# Reshaping a minibinder for an archaeal PUA domain, one replacement at a time

The target is a PUA domain-containing protein from Nanoarchaeota, and the sequence shown may be only one domain of it. PUA domains are best known as RNA-binding folds. The binder is a minibinder of 85 residues. None of the structures or outcomes below has been tested in a laboratory; all are computed predictions.

Target sequence: MKSLDKKSRKNLIEILKNNYKIECEKLKNENIFLDEENNIYIYNNIPIAFIKDNKIYPTIFLINECETNMNYIKVNIGAKEKILNGADVFRPGIIEFSDFKKDEIILIISEDDKLLAIGRALYDSNDAIKMEKGKIIENIHYYGDKITKYYLNKIKN

Starting binder sequence: MEPFKKYNEPEILIEFAEHLINRAFKLIEEIGDSEELEKIKEEVKKKLEELKKNPKLEDIADFIDYLLKLNEYLKKKRKEKKKKQ

Structure prediction before any mutation:
């Protein structure tokens, strides 16, 4: 595990702001570590971002801690269990859309206003809303996945 | 304005614990009640209430580890019951 230098920390903060509209003042003056084996960025023992397919993604833990303006869907309570088990989101489970574009990374929020996951939109929201069935969002990262388990191990050790 | 409620670290982990509990209770319903499984349900409910009153991260993490193992045990028990049918 390796502490980020000032340039690398600034770059991470800029990616979070520019690509995901996440504003985190607390990260500017604090040590951020990269676990190079697991490709996870860590702030204060919390996984805040990860690398997948040469792209940096925020974690749901970071999104809870920082101001964000990400687009989203809301899903019914019946879909919640499947999403928290890693399932992609299908049209019948979606009860609300914000305005997003294909390939945008969006929040997956339960009907009771709880952040469940982040995912990649497979369609523009305007097209997805007209569909009656099919996969709409690819699940990228959710509560209970490998990043959650990584965090639990950090807390216990 | 953000479309979801923000949680502090203990609250995030308690939400995950509640998810695992709900999944375990569904598995118990599928397996069928027994004295052992009813006792597990009662102990889990009691522990959740205790952690909500005095939420410490290490205690919540230990409970989540237990719940993960419980869910794996219950999945195996359900699979064994289905093979006998």
């Amino acid at each position: 595990m390796k502490s980020l230098d000032k340039k690398s920390r600034k770059n991470l903060i800029e990616i979070l702001k520019n690509n995901y509209k996440i504003e985190c003042e607390k990260l500017k003056n604090e040590n951020i570590f990269l676990d190079e084996e697991n490709n996870i960025y860590i702030y204060n023992n919390i996984p805040i971002a990860f690398i997948k397919d040469n792209k940096i993604y925020p974690t749901i833990f970071l999104i809870n801690e920082c101001e964000t303006n990400m687009n989203y869907i809301k899903v019914n309570i019946g879909a919640k269990e499947k999403i928290l088990n890693g399932a992609d989101v299908f049209r019948p489970g979606i009860i609300e859309f914000s305005d997003f574009k294909k390939d945008e990374i969006i929040l997956i929020i339960s009907e009771d206003d709880k952040l469940l996951a982040i995912g990649r939109a497979l369609y523009d929201s305007n097209d997805a809303i007209k569909m009656e069935k099919g996969k709409i969002i690819e699940n990228i990262h959710y509560y209970g996945d490998k990043i959650t388990k990584y965090y639990l191990n950090k807390i216990k050790n | 304005m953000e479309p979801f409620k923000k949680y502090n670290e203990p609250e995030i982990l308690i939400e995950f614990a509640e998810h695992l509990i709900n999944r375990a209770f569904k598995l118990i319903e599928e397996i069928g009640d027994s004295e052992e499984l009813e006792k597990i349900k009662e102990e889990v409910k009691k522990k959740l209430e205790e952690l909500k009153k005095n939420p410490k991260l290490e205690d919540i993490a230990d409970f989540i580890d237990y719940l993960l193992k419980l869910n794996e045990y219950l999945k195996k028990k359900r699979k064994e019951k289905k093979k006998k049918q």

The site on the target mixes greasy and charged surface. Phe61, Ile63, Leu107, Ile109 and Leu115 offer a nonpolar patch, and a second one lies around Tyr151, Leu152 and Ile155. Between and around them sit charged residues: Lys80, Lys114 and Lys156 are positive, while Glu65, Glu81, Asp112 and Asp113 are negative.

The starting binder meets this surface with three segments. Its N-terminal loop, residues 2 to 7, lies along the first patch, with Phe4 packed among the target's Ile63, Leu107, Ile109 and Leu115. Its first helix crosses the middle of the site, and its third helix touches the target's Leu152, Ile155 and Lys156. Each trial below changes the best design so far, called the baseline, and is compared with it.

## Trial 1: arginine in place of Lys5

Lys5 sits in the binder's N-terminal loop. The arginine form of the binder is predicted to grip the target just as tightly, so the baseline keeps Lys5.

In the baseline, Lys5 meets the target through a hydrogen bond between its backbone and that of the target's Asp113. Arg5 makes the same bond. Since both side chains are long and positively charged, and the listed contact belongs to the backbone, it is unsurprising that little changes.

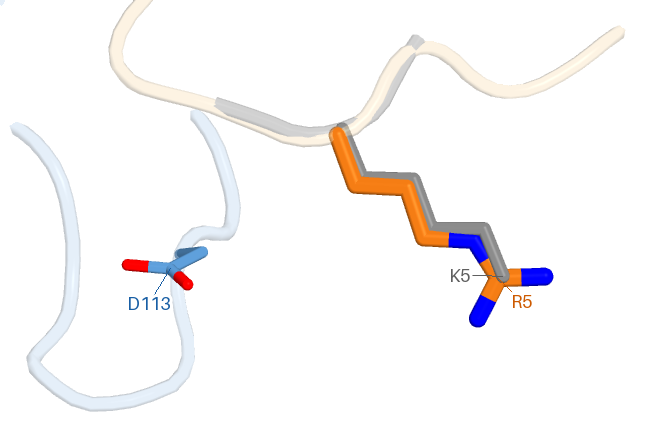
Close-up of arginine in place of Lys5 near the target's Asp113, with the old side chain in gray, the new one in orange and the target's residues in blue. The close-ups each come from a single predicted structure, whose polar contacts are dashed; the text follows the consensus of the predictions, so the two can differ.

## Trial 2: lysine in place of Tyr7, leucine in place of His19, glutamate in place of Asn22

Tyr7 is in the N-terminal loop; His19 and Asn22 are on the first helix. The triple replacement is expected to improve binding, and all three changes enter the baseline.

At position 7, the backbone hydrogen bond to the target's Asn64 survives, while the tyrosine's packing on Lys114 goes. His19 hydrogen-bonds to the target's Glu81 and packs on Glu81 and Leu84; Leu19 instead packs on Leu84, Leu116 and Tyr143. Asn22 has no steady contact, whereas Glu22 forms salt bridges with the target's Lys80 and Lys114, despite sitting near the like-charged Asp112.

There are losses too, including Glu2's contacts with Thr68 and the backbone bond from Lys5 to Asp113. The new nonpolar and charge-paired contacts plausibly outweigh them, but the trial cannot say which replacement matters most.

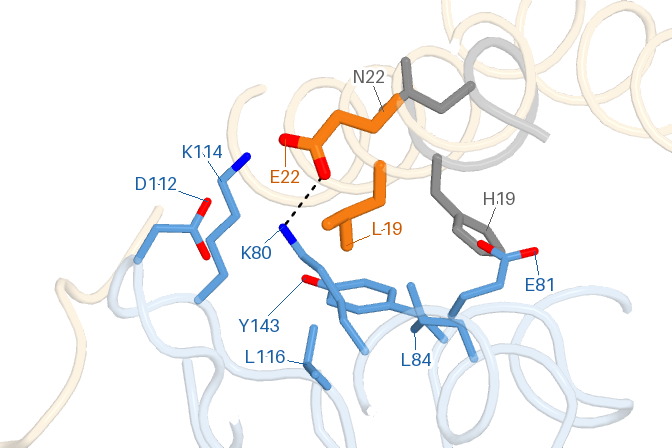
Close-up of leucine in place of His19 and glutamate in place of Asn22, with the target's Lys80, Glu81, Leu84, Asp112, Lys114, Leu116 and Tyr143.

## Trial 3: isoleucine in place of Leu19

This trial returns to position 19 on the first helix and changes only the shape of the nonpolar side chain. As far as binding the target goes, the replacement is predicted to be detrimental, and the baseline keeps Leu19.

Leu19 packs on the target's Leu84, Leu116 and Tyr143, but Ile19 keeps only Leu84. The two side chains are equally greasy, so the likely issue is shape: isoleucine branches closer to the backbone and appears to reach fewer of its neighbors. Glu15 of the binder also loses its hydrogen bond to Tyr143.

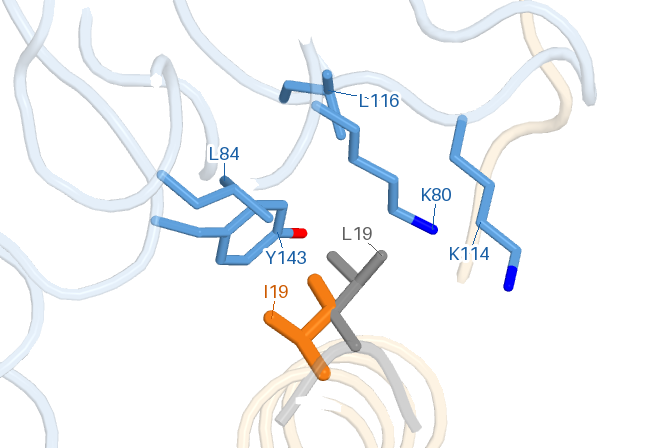
Close-up of isoleucine in place of Leu19, with the target's Lys80, Leu84, Lys114, Leu116 and Tyr143.

## Trial 4: asparagine in place of Phe4

Phe4 is the loop residue buried most deeply in nonpolar company. Upon replacement with asparagine, the complex with the target is predicted to form less readily, so Phe4 stays in the baseline.

The phenylalanine packs on the target's Ile63, Leu107, Ile109 and Leu115. Asn4 gives up all four and packs on Thr68 instead. A small polar side chain is probably a poor partner for this greasy patch. Nearby, Pro3 loses its packing on Tyr72, and Lys6 exchanges its side-chain hydrogen bonds to the backbones of Ile63 and Cys66 for packing on Cys66.

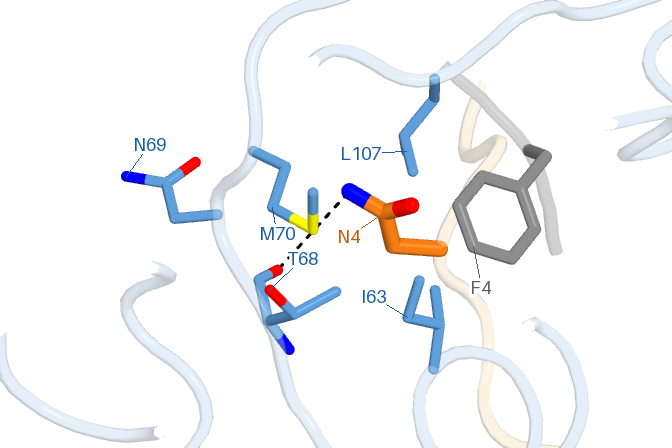
Close-up of asparagine in place of Phe4, the old binder laid onto the new pose, with the target's Ile63, Thr68, Asn69, Met70 and Leu107.

## Trial 5: methionine in place of Leu68

Leu68 lies on the third helix, at the margin of the interface. For methionine here, the model expects binding to rise, and Met68 joins the baseline.

The contacts change little. Leu68 has only a loose brush with the target's Leu152; Met68 has the same, plus an equally loose one with Lys149. Lys6, far off in the loop, now packs on Asn64. These shifts are too faint to explain the gain, which is best taken as a prediction without a clear cause.

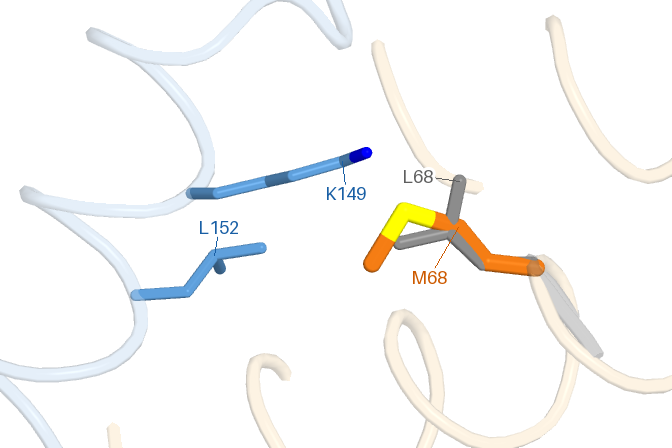
Close-up of methionine in place of Leu68, with the target's Lys149 and Leu152.

## Trial 6: glutamate in place of Lys75

Lys75 is further along the third helix, again at the edge. Taken on its own, this reversal of charge appears in the model to favor binding, and Glu75 is carried forward.

Lys75 has only a slight contact with the target's Asn85, and Glu75 has no steady contact at all. The interface therefore offers no explanation for the improvement.

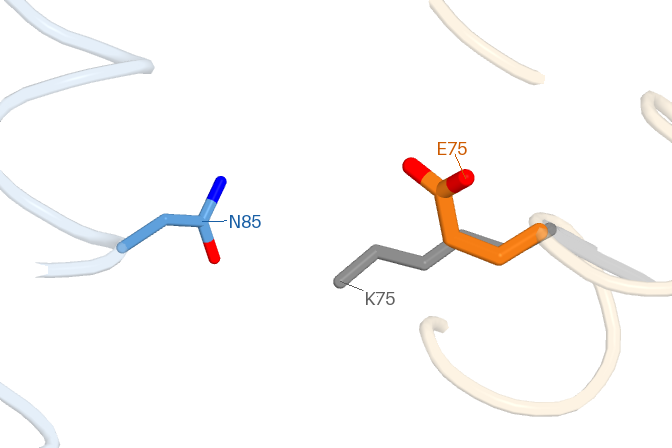
Close-up of glutamate in place of Lys75, with the target's Asn85.

## Trial 7: valine in place of Phe4

Position 4 is tried again, this time with a smaller side chain that is still nonpolar. The valine form of the binder is predicted to grip the target about as tightly as the baseline, which keeps Phe4.

Phe4 packs firmly on the target's Ile63, Leu107, Ile109 and Leu115. Val4 touches Asn64, Leu107, Ile109 and Leu115 only lightly. Elsewhere, Lys6 and Ile12 gain packing on Glu65, while Lys26 loses its packing on Glu81. Set beside the asparagine trial, the result suggests that staying nonpolar matters more here than filling the space with an aromatic ring.

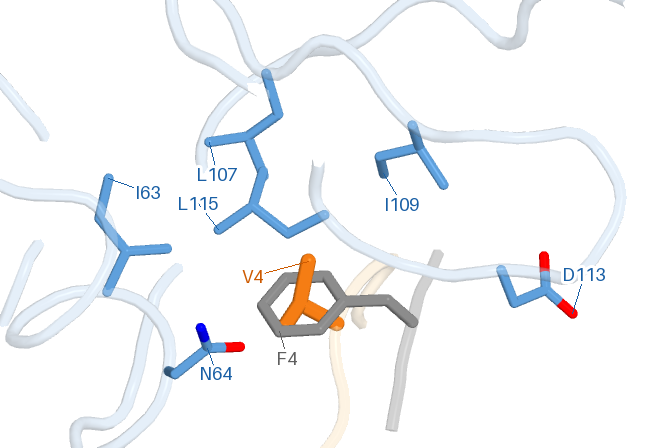
Close-up of valine in place of Phe4, with the target's Ile63, Asn64, Leu107, Ile109, Asp113 and Leu115.

## Trial 8: aspartate in place of Glu15

Glu15 sits on the first helix, facing the target's Lys114. Aspartate here is expected to leave binding about as it is, and Glu15 remains in the baseline.

Glu15 packs on Lys114 and hydrogen-bonds to Tyr143. The shorter Asp15 keeps the first contact and loses the second. The negative charge beside Lys114 is preserved, which may be why the lost hydrogen bond costs so little.

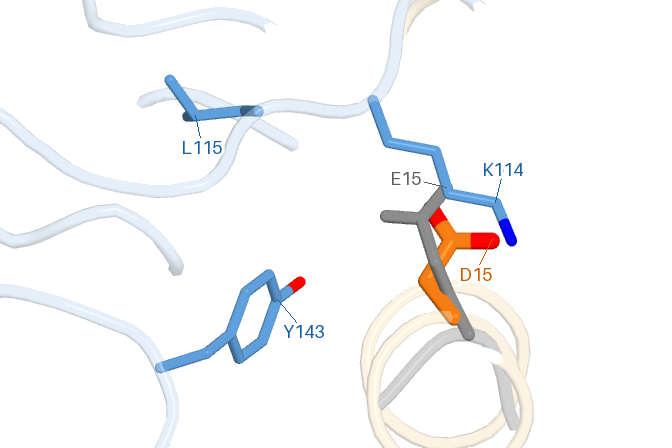
Close-up of aspartate in place of Glu15, with the target's Lys114, Leu115 and Tyr143.

## Trial 9: valine in place of Ile12, glutamine in place of Glu15, tyrosine in place of Ala61

The first two positions are on the first helix and the last is on the third. As far as binding the target goes, the combination is strongly detrimental in the predictions, and none of it is kept.

In the baseline, Ile12 packs on the target's Phe61, Asn64 and Tyr143; Glu15 packs on Lys114 and hydrogen-bonds to Tyr143; Ala61 packs on Ile155 and Lys156. For the altered binder, the model cannot place the complex reliably, so there are no trustworthy new contacts to compare. Nor can the blame be divided among a trimmed nonpolar side chain, a lost charge and a much larger residue at 61.

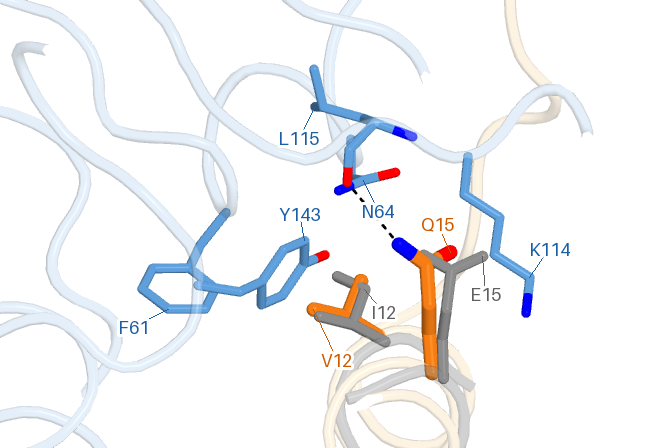
Close-up of valine in place of Ile12 and glutamine in place of Glu15, with the target's Phe61, Asn64, Lys114, Leu115 and Tyr143.

## Trial 10: methionine in place of Ile64

Ile64 is on the third helix, against the target's Leu152. Upon replacement with methionine, the complex is predicted to form far less readily, and Ile64 stays.

Locally, little seems wrong: Met64 still packs on Leu152, and neighboring Met68 now packs there as well. Further away, Leu19 loses its packing on Tyr143 and Lys26 its packing on Glu81. These losses are modest beside so large a fall, and the contacts leave most of it unexplained.

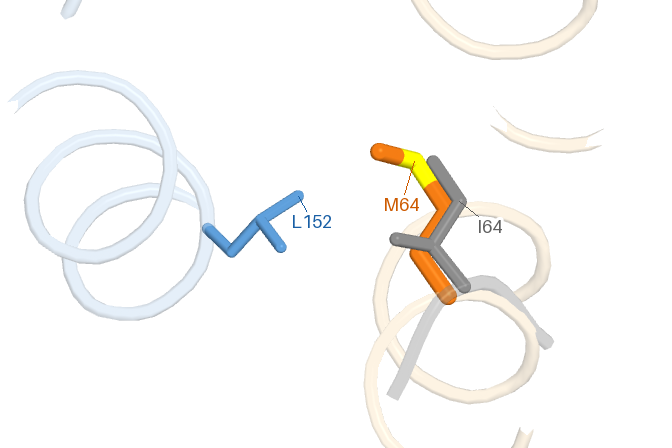
Close-up of methionine in place of Ile64, with the target's Leu152.

## Trial 11: tyrosine in place of Glu15

Position 15 now receives a large, uncharged aromatic residue. For this replacement, the model expects binding to fall sharply, so Glu15 is retained.

Tyr15 still packs on the target's Lys114 and adds packing on Tyr143, in place of the glutamate's hydrogen bond there. What disappears is the negative charge next to a lysine. Since aspartate, which keeps that charge, is tolerated, the charge is a likely reason. Leu19 also loses its packing on Leu116.

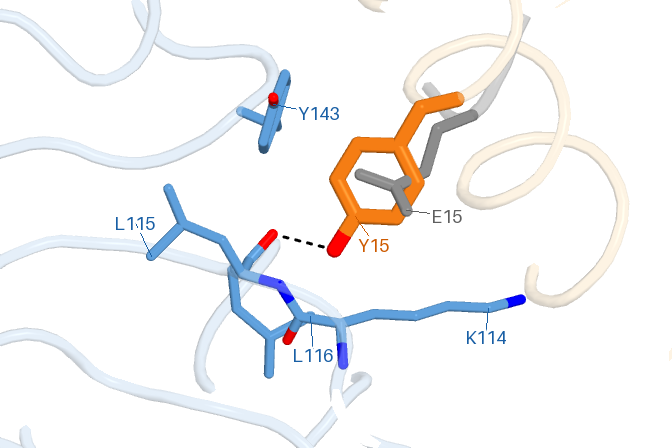
Close-up of tyrosine in place of Glu15, with the target's Lys114, Leu115, Leu116 and Tyr143.

## Trial 12: isoleucine in place of Leu13

Leu13, on the first helix, faces the target's second nonpolar patch. Taken on its own, the replacement appears in the model to disfavor binding, and the baseline is unchanged.

Leu13 packs on Tyr151 and Ile155; Ile13 holds on to Tyr151 alone. As at position 19, the two residues are alike in greasiness and differ in shape, so a poorer fit is the natural inference.

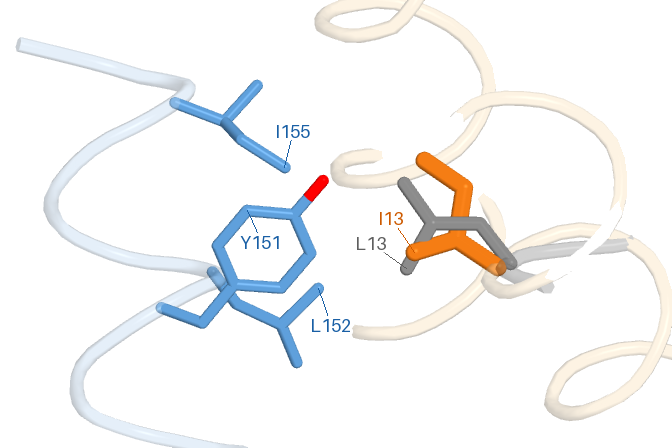
Close-up of isoleucine in place of Leu13, with the target's Tyr151, Leu152 and Ile155.

## Trial 13: valine in place of Ala61

Ala61 is a small residue on the third helix, close against the target. The valine form of the binder is predicted to grip the target just as tightly, and Ala61 stays.

Ala61 packs on the target's Ile155 and Lys156. Val61 keeps both and adds Leu152, yet the extra contact brings no predicted gain. Modest added bulk seems to be accommodated here without being rewarded.

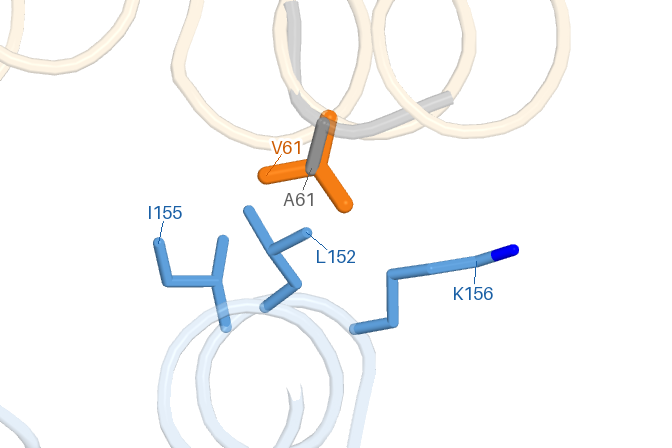
Close-up of valine in place of Ala61, with the target's Leu152, Ile155 and Lys156.

## Trial 14: isoleucine in place of Ala61

The same position now takes a side chain one carbon larger than valine. Isoleucine is expected to weaken binding greatly, and Ala61 again remains.

Ile61 packs on the target's Ile155 but loses Lys156. Lys7, in the distant loop, also loses its backbone hydrogen bond to Asn64, while Arg23 gains a hydrogen bond to Asn85. With alanine and valine both accepted, the likeliest reading is that room runs out just beyond valine.

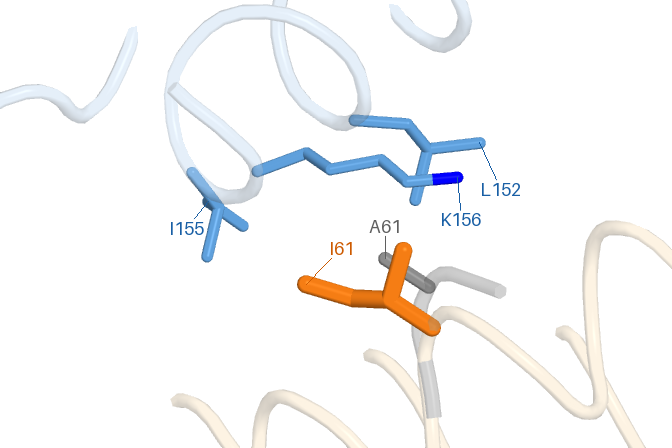
Close-up of isoleucine in place of Ala61, with the target's Leu152, Ile155 and Lys156.

## Trial 15: proline in place of Glu2

Glu2 stands near the start of the N-terminal loop. As far as binding the target goes, proline is predicted to be beneficial, and Pro2 enters the baseline.

Glu2 makes a hydrogen bond to the target's Thr68. Pro2 gives that up and packs on Thr68, Asn69 and Leu107. Around it, the backbone of Met1 gains a hydrogen bond to Asn69, and Pro3 packs on Lys74. A nonpolar side chain probably suits the surface near Leu107 better than a charged one.

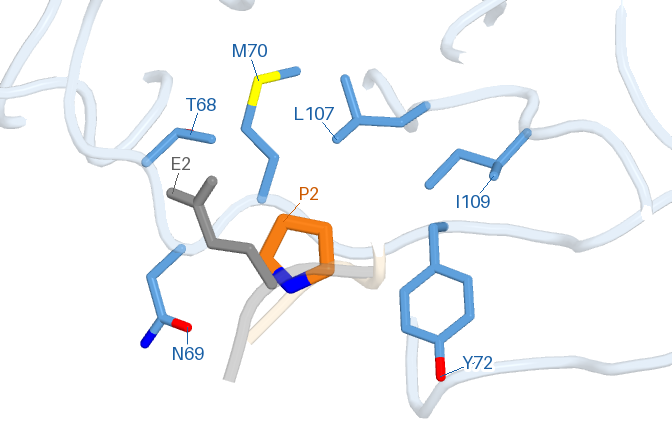
Close-up of proline in place of Glu2, with the target's Thr68, Asn69, Met70, Tyr72, Leu107 and Ile109.

## Trial 16: methionine in place of Glu9, tyrosine in place of Phe16, glutamate in place of Met68

Positions 9 and 16 are on the first helix, and 68 is on the third. Upon this triple replacement, the complex with the target is predicted to form less readily, so the baseline stands.

Glu9 packs on the target's Ile46 and Tyr151, with hydrogen bonds to Glu65 from its backbone and to Tyr151. Met9 packs on Ile46, Phe61 and Tyr151 but has neither hydrogen bond. Tyr16 matches Phe16, packing on Tyr143, Gly144 and Thr148. Glu68 gains a salt bridge with Lys149, while Pro2 loses its packing on Thr68 and Asn69. The lost hydrogen bonds may contribute, but the trial does not separate the three changes.

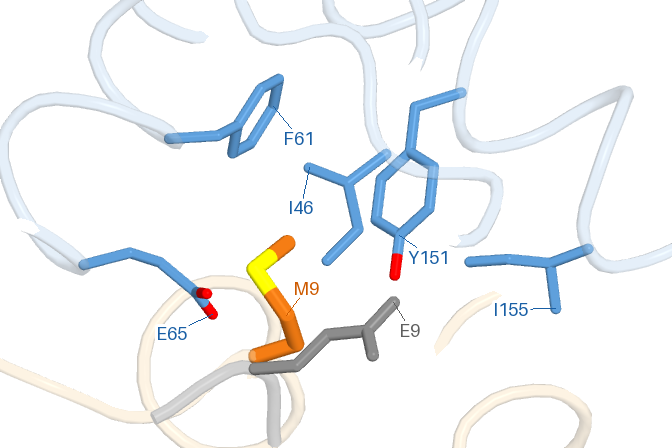
Close-up of methionine in place of Glu9, with the target's Ile46, Phe61, Glu65, Tyr151 and Ile155.

## Trial 17: tyrosine in place of Phe16, aspartate in place of Glu18, methionine in place of Ala61

Two first-helix positions change along with position 61 on the third. For this combination, the model expects binding to fall, and nothing is carried forward.

The direct contacts hold up well. Tyr16 packs as Phe16 does, Asp18 keeps the salt bridge with the target's Lys114, and Met61 adds Leu152 to Ile155 and Lys156. The losses lie elsewhere: the backbone bond from Met1 to Asn69, and Leu19's packing on Lys114. Which replacement is responsible remains open.

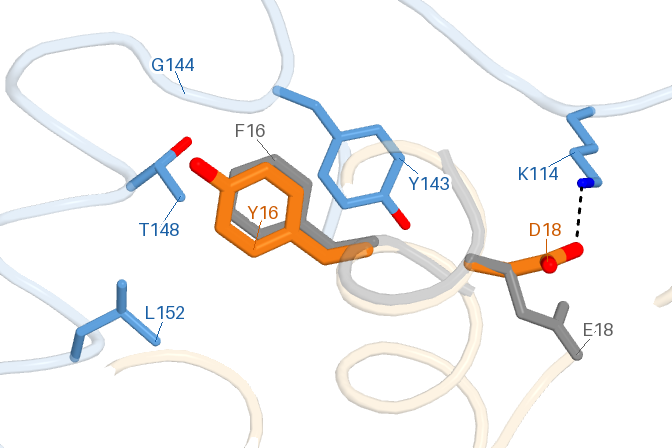
Close-up of tyrosine in place of Phe16 and aspartate in place of Glu18, with the target's Lys114, Tyr143, Gly144, Thr148 and Leu152.

## The best design

The best design is the baseline left by the proline trial. It differs from the start by Pro2, Lys7, Leu19, Glu22, Met68 and Glu75, and is predicted to bind far better than the starting binder.

Final binder sequence: MPPFKKKNEPEILIEFAELLIERAFKLIEEIGDSEELEKIKEEVKKKLEELKKNPKLEDIADFIDYLMKLNEYLEKKRKEKKKKQ

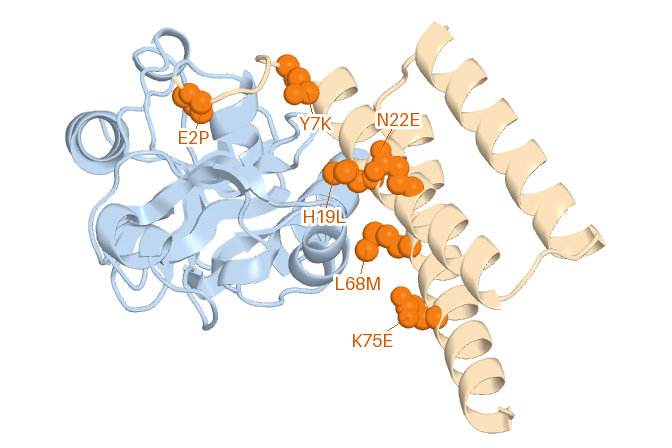
The whole final complex, with the target in pale blue, the binder in pale orange and the side chains that differ from the start as orange spheres.

## What this target wants from a binder

The predictions favor a nonpolar N-terminal loop against the target's Ile63, Leu107, Ile109 and Leu115. Proline outranks glutamate at position 2. Position 4 accepts phenylalanine or valine but not asparagine.

On the first helix, leucine is favored over isoleucine at positions 13 and 19, where shape seems to count as much as greasiness. Position 15 wants a negative charge beside Lys114: glutamate and aspartate rank alike, and tyrosine falls far behind. Glu22 offers similar charge pairing with Lys80 and Lys114, though it arrived with two other changes, so its own share is unknown.

On the third helix, position 61 should stay small, as alanine or valine; isoleucine is strongly disfavored, and the larger residues were tried only in combinations that fell. Position 64 favors isoleucine over methionine. Methionine at 68 and glutamate at 75 are also favored, for reasons the contacts do not reveal.

What to avoid, then, is polarity in the greasy patch, loss of negative charge near Lys114, and bulk at position 61. Positions 9, 12, 16 and 18 changed only in company, so their individual preferences remain open. A further caution is that added contacts did not reliably bring a better predicted outcome.